The target is an archaeal PadR family transcriptional regulator, or possibly one domain of it.

Target sequence: MSKSDILENVIAKDFRKGLLKFFILKMLDRVDMHGYAMMTKIEEVSGWKVSPGSLYPTLFNLSTQGFVKVKIVNMRKMFSLTTKGKNFIEQINSNFETGLNEINRIFNEL

Starting minibinder sequence: MKVRLFYDDDGEIEKIDILDDDGNIFGSFSIDDLGEDDPYLEADEYIIIDKDGNEYYKKEPSRIDLPR

This is the structural model for those sequences.
């Protein structure tokens, strides 16, 4: 990813931050993870350096919504999906493309 | 969301704790841990720790711009 791609995609930056919760749920659907591991995985896949300042508020909100649970393992927080979280990401996997198309439609009709 | 903000001698935020309902740290980060995508934080309750360690409390939904 080049510097010019970053500048040209200022809208994409805002979109990916809003999608961070879905990225987290997708990762936790595969394996329980520490916060650092989530940030590392997103960077490996996308080149986006997710910070703790984005990650932890998002995880907190997912936890309060009942999608994610946390426990302490070896003095570190380990995150996992609840049953509700697993059901939710299954719906997201089925509907992700449709959701993105709807956002595009709304933008074009304003 | 409830946060605890630590301020330095210059009156700038240097550290932020996100607190759960029991008052335990859910997550914590310093200004050195911020990325380019973290322009602000929204919270409903604030514990403010000034440079001298004095604690103040505010309960008001608001936005805090994070230093970069």
């Amino acid at each position: 990813m080049s510097k010019s791609d970053i500048l040209e995609n200022v809208i994409a930056k805002d979109f990916r931050k809003g999608l961070l919760k879905f990225f987290i749920l997708k990762m936790l659907d595969r394996v329980d993870m520490h916060g650092y591991a989530m940030m590392t995985k997103i960077e490996e896949v996308s080149g986006w350096k997710v910070s703790p300042g984005s990650l932890y508020p998002t995880l907190f909100n997912l936890s309060t919504q009942g999608f994610v649970k946390v426990k302490i393992v070896n003095m570190r927080k380990m995150f996992s999906l609840t049953t509700k979280g697993k059901n939710f990401i299954e719906q997201i996997n089925s509907n992700f493309e449709t959701g993105l198309n709807e956002i595009n439609r709304i933008f074009n009709e304003l | 969301m409830k946060v605890r903000l630590f301020y330095d001698d210059d009156g700038e935020i240097e550290k932020i704790d996100i607190l759960d309902d029991d008052g335990n740290i859910f997550g914590s980060f310093s200004i050195d841990d911020l990325g380019e995508d973290d322009p602000y934080l929204e919270a409903d309750e604030y514990i403010i720790i000034d440079k001298d360690g004095n604690e103040y409390y505010k309960k008001e939904p608001s936005r805090i711009d994070l230093p970069r």

All structures and binding outcomes described here were computed, not measured.

The first trial swapped the binder's Ile18→His and was predicted to impair binding. From the second strand, Ile18 had packed against the target's Tyr56, Pro57 and Phe60. The variant could not be placed reliably, but a polar ring probably suited this hydrophobic patch less well than a branched aliphatic chain.

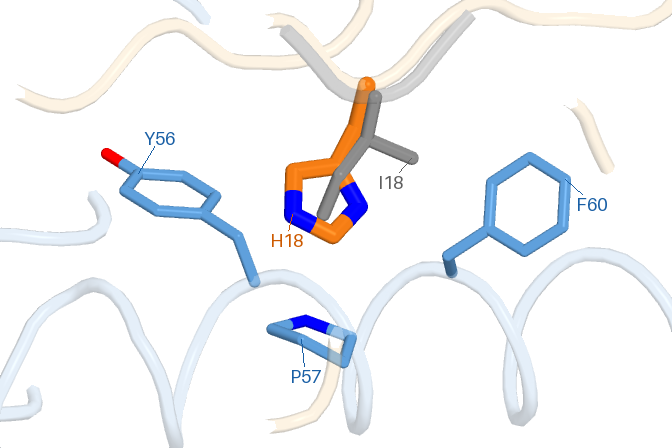
Ile18→His laid onto the earlier pose beside the target's Tyr56, Pro57 and Phe60, with the old side chain gray, the new one orange and target residues blue. Each close-up shows one of several predicted models, with close polar atoms joined by dashes; the text follows the consensus of the predictions, so the two can differ.

Trial 2 combined Phe29→Leu, Asp37→Met and Pro39→Asp, leaving the modelled interaction about unchanged. Leu29 kept the packing on the target's Pro52 and Gly53 and added Tyr56. Met37 traded a salt bridge to the target's Arg16 and a hydrogen bond to Trp48 for packing on Lys13 and Trp48, while Asp39 made no lasting contact. Gains and losses may have cancelled, and the starting design remained the incumbent, the best so far.

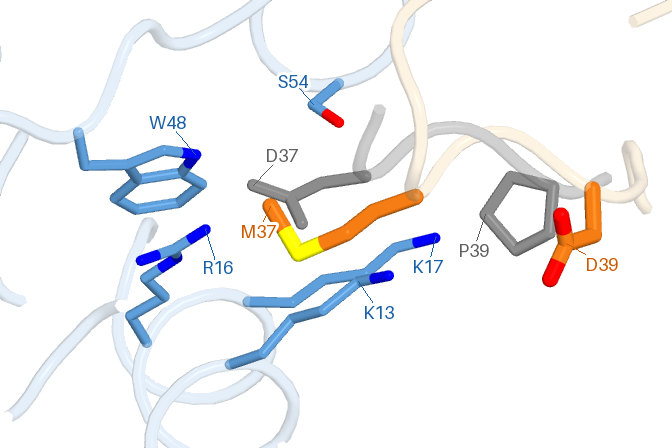
Asp37→Met and Pro39→Asp with the target's Lys13, Arg16, Lys17 and Trp48.

Trial 3, with Asp37→Ser, Asp38→Asn and Leu41→Phe, was expected to hurt. Asp37 had paired with the target's Arg16, Asp38 had hydrogen-bonded to its Ser51 and Ser54, and Leu41 had rested on its Pro57. The new pose was uncertain, though removing neighbouring negative charges beside a basic surface was a plausible cost.

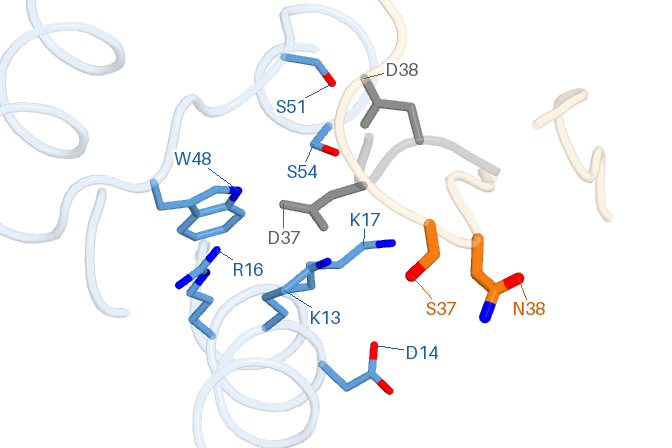
Asp37→Ser and Asp38→Asn with the target's Arg16, Lys17, Trp48, Ser51 and Ser54.

With Met1→Trp, Leu19→Ala and Phe26→His in trial 4, the modelled interaction got weaker. Met1 had covered the target's Pro57 and Phe60, and Leu19 had only grazed Phe60. Phe26, on the third strand, had nestled among the target's Leu59, Phe60, Ser63 and Phe79. Histidine may have been too polar there, but no dependable pose emerged and no swap was isolated.

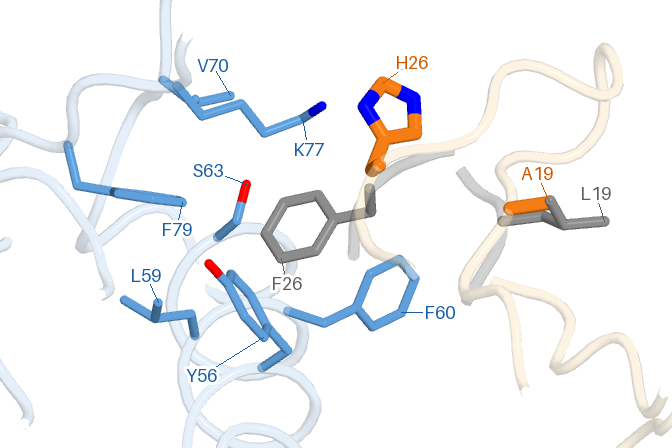
Phe26→His and Leu19→Ala laid onto the earlier pose near the target's Leu59, Phe60, Ser63 and Phe79.

In trial 5, Gly35→Asn was predicted to improve binding. This loop position had brushed the target's Ser51 and now brushed Lys49 too. Elsewhere, Phe29 gained packing on the target's Tyr56, and Asp37 lost a backbone hydrogen bond to its Lys17. Such light contact by the asparagine suggested that the benefit came partly from resettling the loop. This variant became the incumbent.

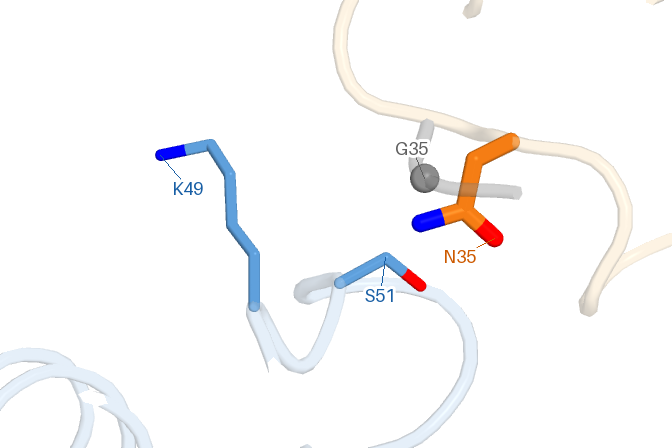
Gly35→Asn with the target's Lys49 and Ser51.

Trial 6 paired Phe26→Val with Leu34→Tyr, and the modelled interaction got much weaker. Valine was probably too short to fill the space Phe26 had occupied among the target's Leu59, Phe60 and Phe79. Tyrosine also added bulk where the loop had skimmed the target's Ser51 and Gly53. Without a trustworthy pose, both explanations remained tentative.

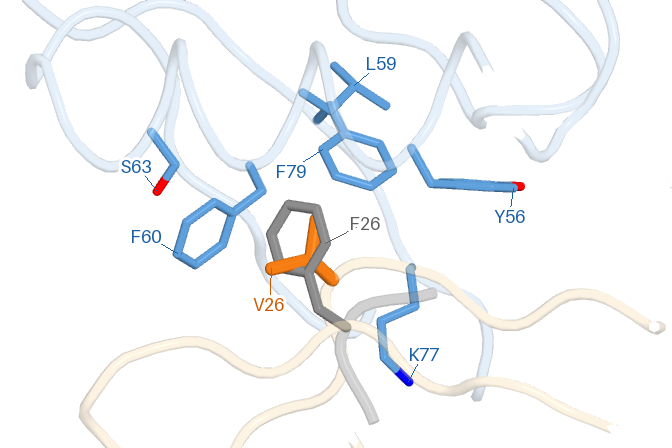
Phe26→Val with the target's Leu59, Phe60, Ser63 and Phe79.

Asp22→Asn, Gly27→Ala and Asp33→Glu, together in trial 7, were expected to help. Alanine's methyl group turned a glancing contact with the target's Tyr56 into real packing. Glu33 lay against the target's Pro52, as the aspartate had, and position 22 still had no persistent partner. The alanine offered the clearest explanation, although it was not tested alone. All three swaps passed into the new incumbent.

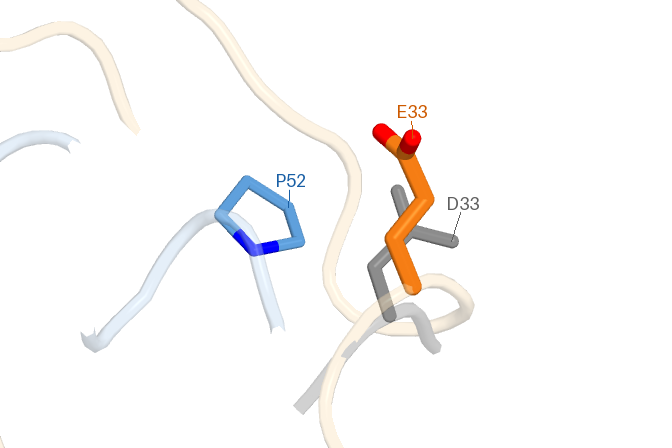
Asp33→Glu with the target's Pro52.

Trial 8 introduced Met1→Ala and Glu36→Gln and was predicted to impair binding severely. The variant's placement was unclear, but alanine lacked methionine's reach toward the target's Pro57 and Phe60, and neutral glutamine could not keep the salt bridge to its Lys13. Either loss could have mattered.

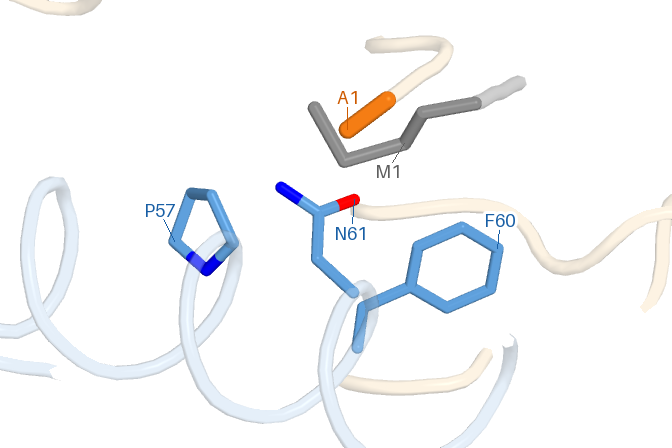
Met1→Ala with the target's Pro57, Phe60 and Asn61.

Phe29→His, alone in trial 9, was expected to hurt badly. Phe29 had lain across the target's Pro52, Gly53 and Tyr56, and its replacement yielded no reliable pose. Since leucine had been tolerated in trial 2, this position seemed to need hydrophobicity more than a ring.

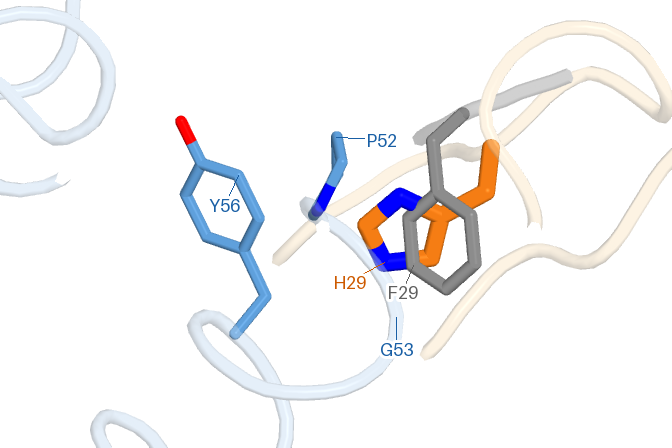
Phe29→His with the target's Pro52, Gly53 and Tyr56.

After Ile18→Tyr and Leu34→Gln in trial 10, the modelled interaction got far weaker. Leu34 had been marginal to the interface, whereas Ile18 had sat against the target's Tyr56, Pro57 and Phe60. Tyrosine, like histidine, may have been the wrong shape there, though the pose was too uncertain to show it.

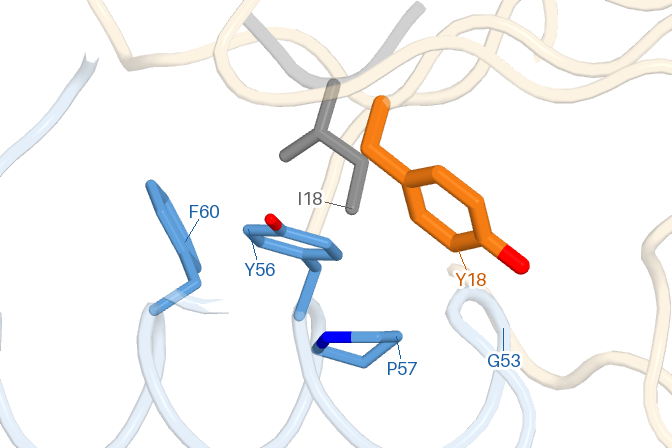
Ile18→Tyr with the target's Tyr56, Pro57 and Phe60.

Trial 11 made the swaps Pro39→Glu and Ala43→Val and was predicted to improve binding. Neither position held a stable target contact before or after, so direct contacts did not explain the gain. Asp37, however, acquired a salt bridge to the target's Lys13. Glutamate may have adjusted the loop or added attraction to the basic surface, and valine may have steadied the fourth strand. Both were kept in the new incumbent.

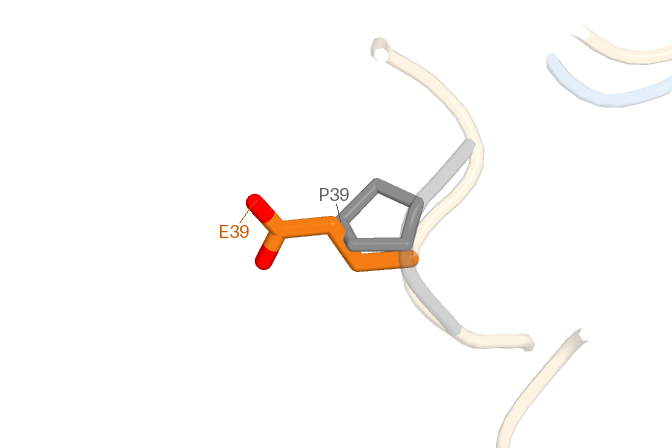
Pro39→Glu, with no target residue near enough to be drawn.

Leu19→Phe, Phe26→Tyr and Leu34→Ile in trial 12 were predicted to impair binding greatly. Positions 19 and 34 stayed peripheral. Tyr26 kept the hydrophobic packing and added hydrogen bonds to the target's Ser63 and Leu59 backbone. However, Phe29 lost the target's Tyr56, and Asp37 lost its bridge to Lys13. Accommodating the hydroxyl may have shifted the binder, a reminder that extra hydrogen bonds need not pay off.

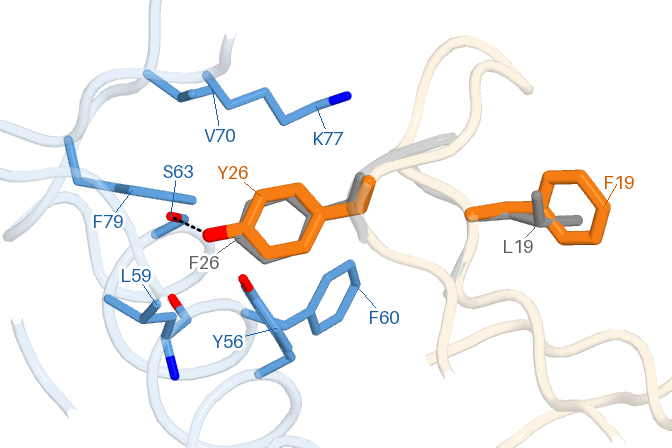
Phe26→Tyr and Leu19→Phe with the target's Leu59, Phe60, Ser63 and Phe79.

Trial 13 brought together Met1→Ala, Ile25→Glu and Phe29→Asp, which were expected to hurt considerably. Ile25 had bonded to the target's Lys77 through its backbone, something glutamate could also do. The likelier costs were shortening Met1 and putting a charge against the target's Pro52, Gly53 and Tyr56, though no convincing pose was available to confirm this.

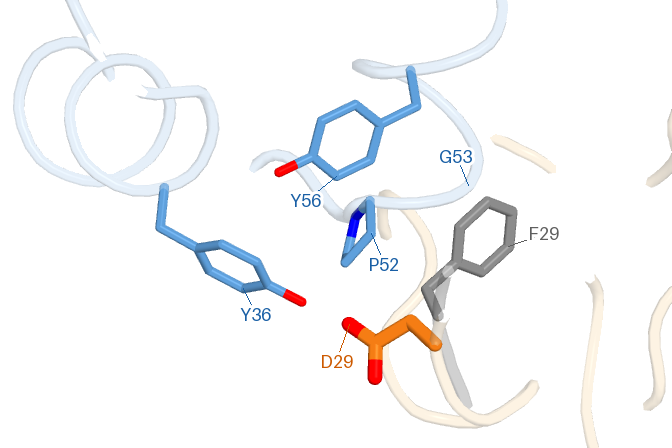
Phe29→Asp laid onto the earlier pose near the target's Tyr36, Pro52, Gly53 and Tyr56.

The swaps in trial 14 were Ile25→Glu, Ala27→Val and Asp37→Lys, and the modelled interaction got much weaker. Glu25 added a salt bridge to the target's Lys77, and Val27 reached its Phe79 as well as Tyr56. But Lys37 gave up the aspartate's links to the target's Lys13, Lys17 and Trp48, and neighbouring Glu36 also lost its salt bridge. Repulsion from the target's lysines probably displaced the loop and outweighed the gains.

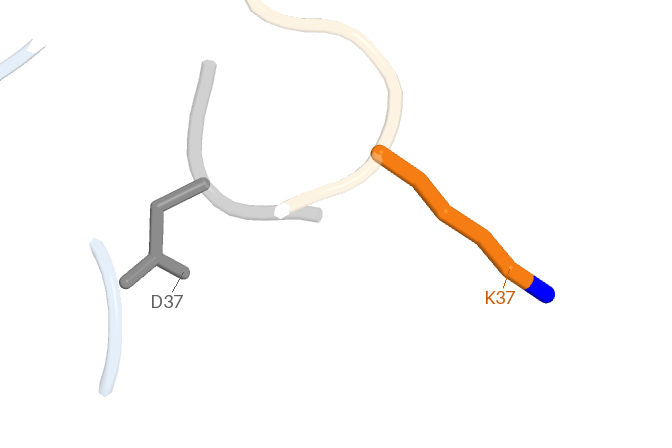
Asp37→Lys with the old binder laid onto the new pose and no target residue near enough to be drawn.

In trial 15, Glu33→Gln, Leu34→Asn and Asp37→Met were predicted to impair binding. Glu33 had by then been hydrogen-bonding to the target's Tyr36 and packing on Pro52, and glutamine did neither. Asn34 made no lasting contact, and Met37 merely grazed the target's Lys17. New hydrogen bonds from the binder's Glu36 and Glu39 apparently failed to offset the lost salt bridges. Met37 had been tolerated in trial 2, so its effect seemed to depend on the surrounding sequence.

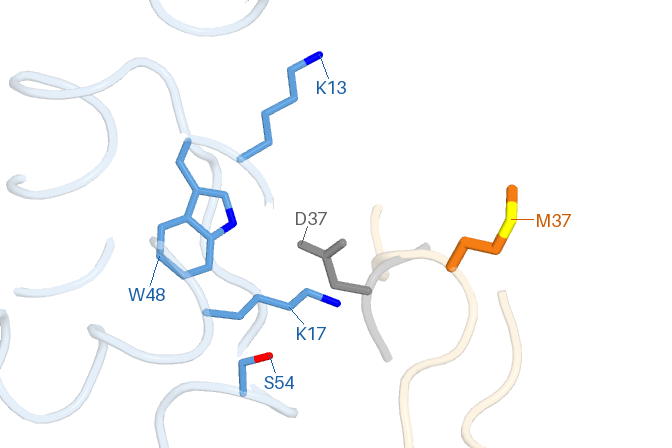
Asp37→Met with the target's Lys13, Lys17, Trp48 and Ser54.

Trial 16 combined Ile18→Phe with Leu19→Met and was expected to hurt greatly. The complex could not be modelled with confidence. Leu19 had hardly reached the target's Phe60, which made position 18 the likelier cause. Even a nonpolar ring there seemed unsuitable, pointing to shape as well as polarity.

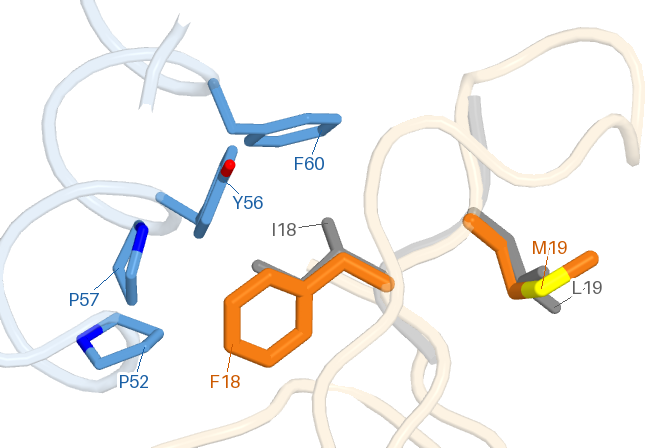
Ile18→Phe and Leu19→Met with the target's Pro52, Tyr56, Pro57 and Phe60.

The best design was the incumbent from trial 11, carrying Asp22→Asn, Gly27→Ala, Asp33→Glu, Gly35→Asn, Pro39→Glu and Ala43→Val. It was predicted to bind far better than the start, with a confidently modelled interface in which Asn35 hydrogen-bonded to the backbone of the target's Lys49.

Final sequence: MKVRLFYDDDGEIEKIDILDDNGNIFASFSIDELNEDDEYLEVDEYIIIDKDGNEYYKKEPSRIDLPR

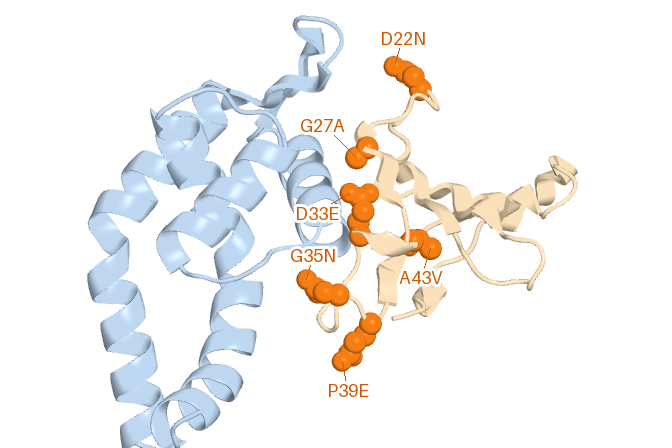
The final complex, with the target pale blue, the binder pale orange and side chains that differ from the start as orange spheres.

The predictions favored hydrophobic cover over the target's Pro52, Tyr56, Pro57, Leu59, Phe60 and Phe79. On the binder, that meant methionine at 1, isoleucine at 18, phenylalanine at 26, a small alanine at 27, and phenylalanine or perhaps leucine at 29. They also favored an acidic loop, with Glu36 and Asp37 facing the target's Lys13 and Lys17, Asp38 meeting its Ser51 and Ser54, Glu33 reaching its Tyr36, and asparagine at binder position 35. They disfavored rings at 18, polar side chains at 29, replacing Met1 or Phe26, and neutralizing or, in most cases, otherwise altering the loop's acids, above all with a positive charge at 37. Only the swaps to His18, His29 and Asn35 were tested alone, so the other preferences rested on combined changes.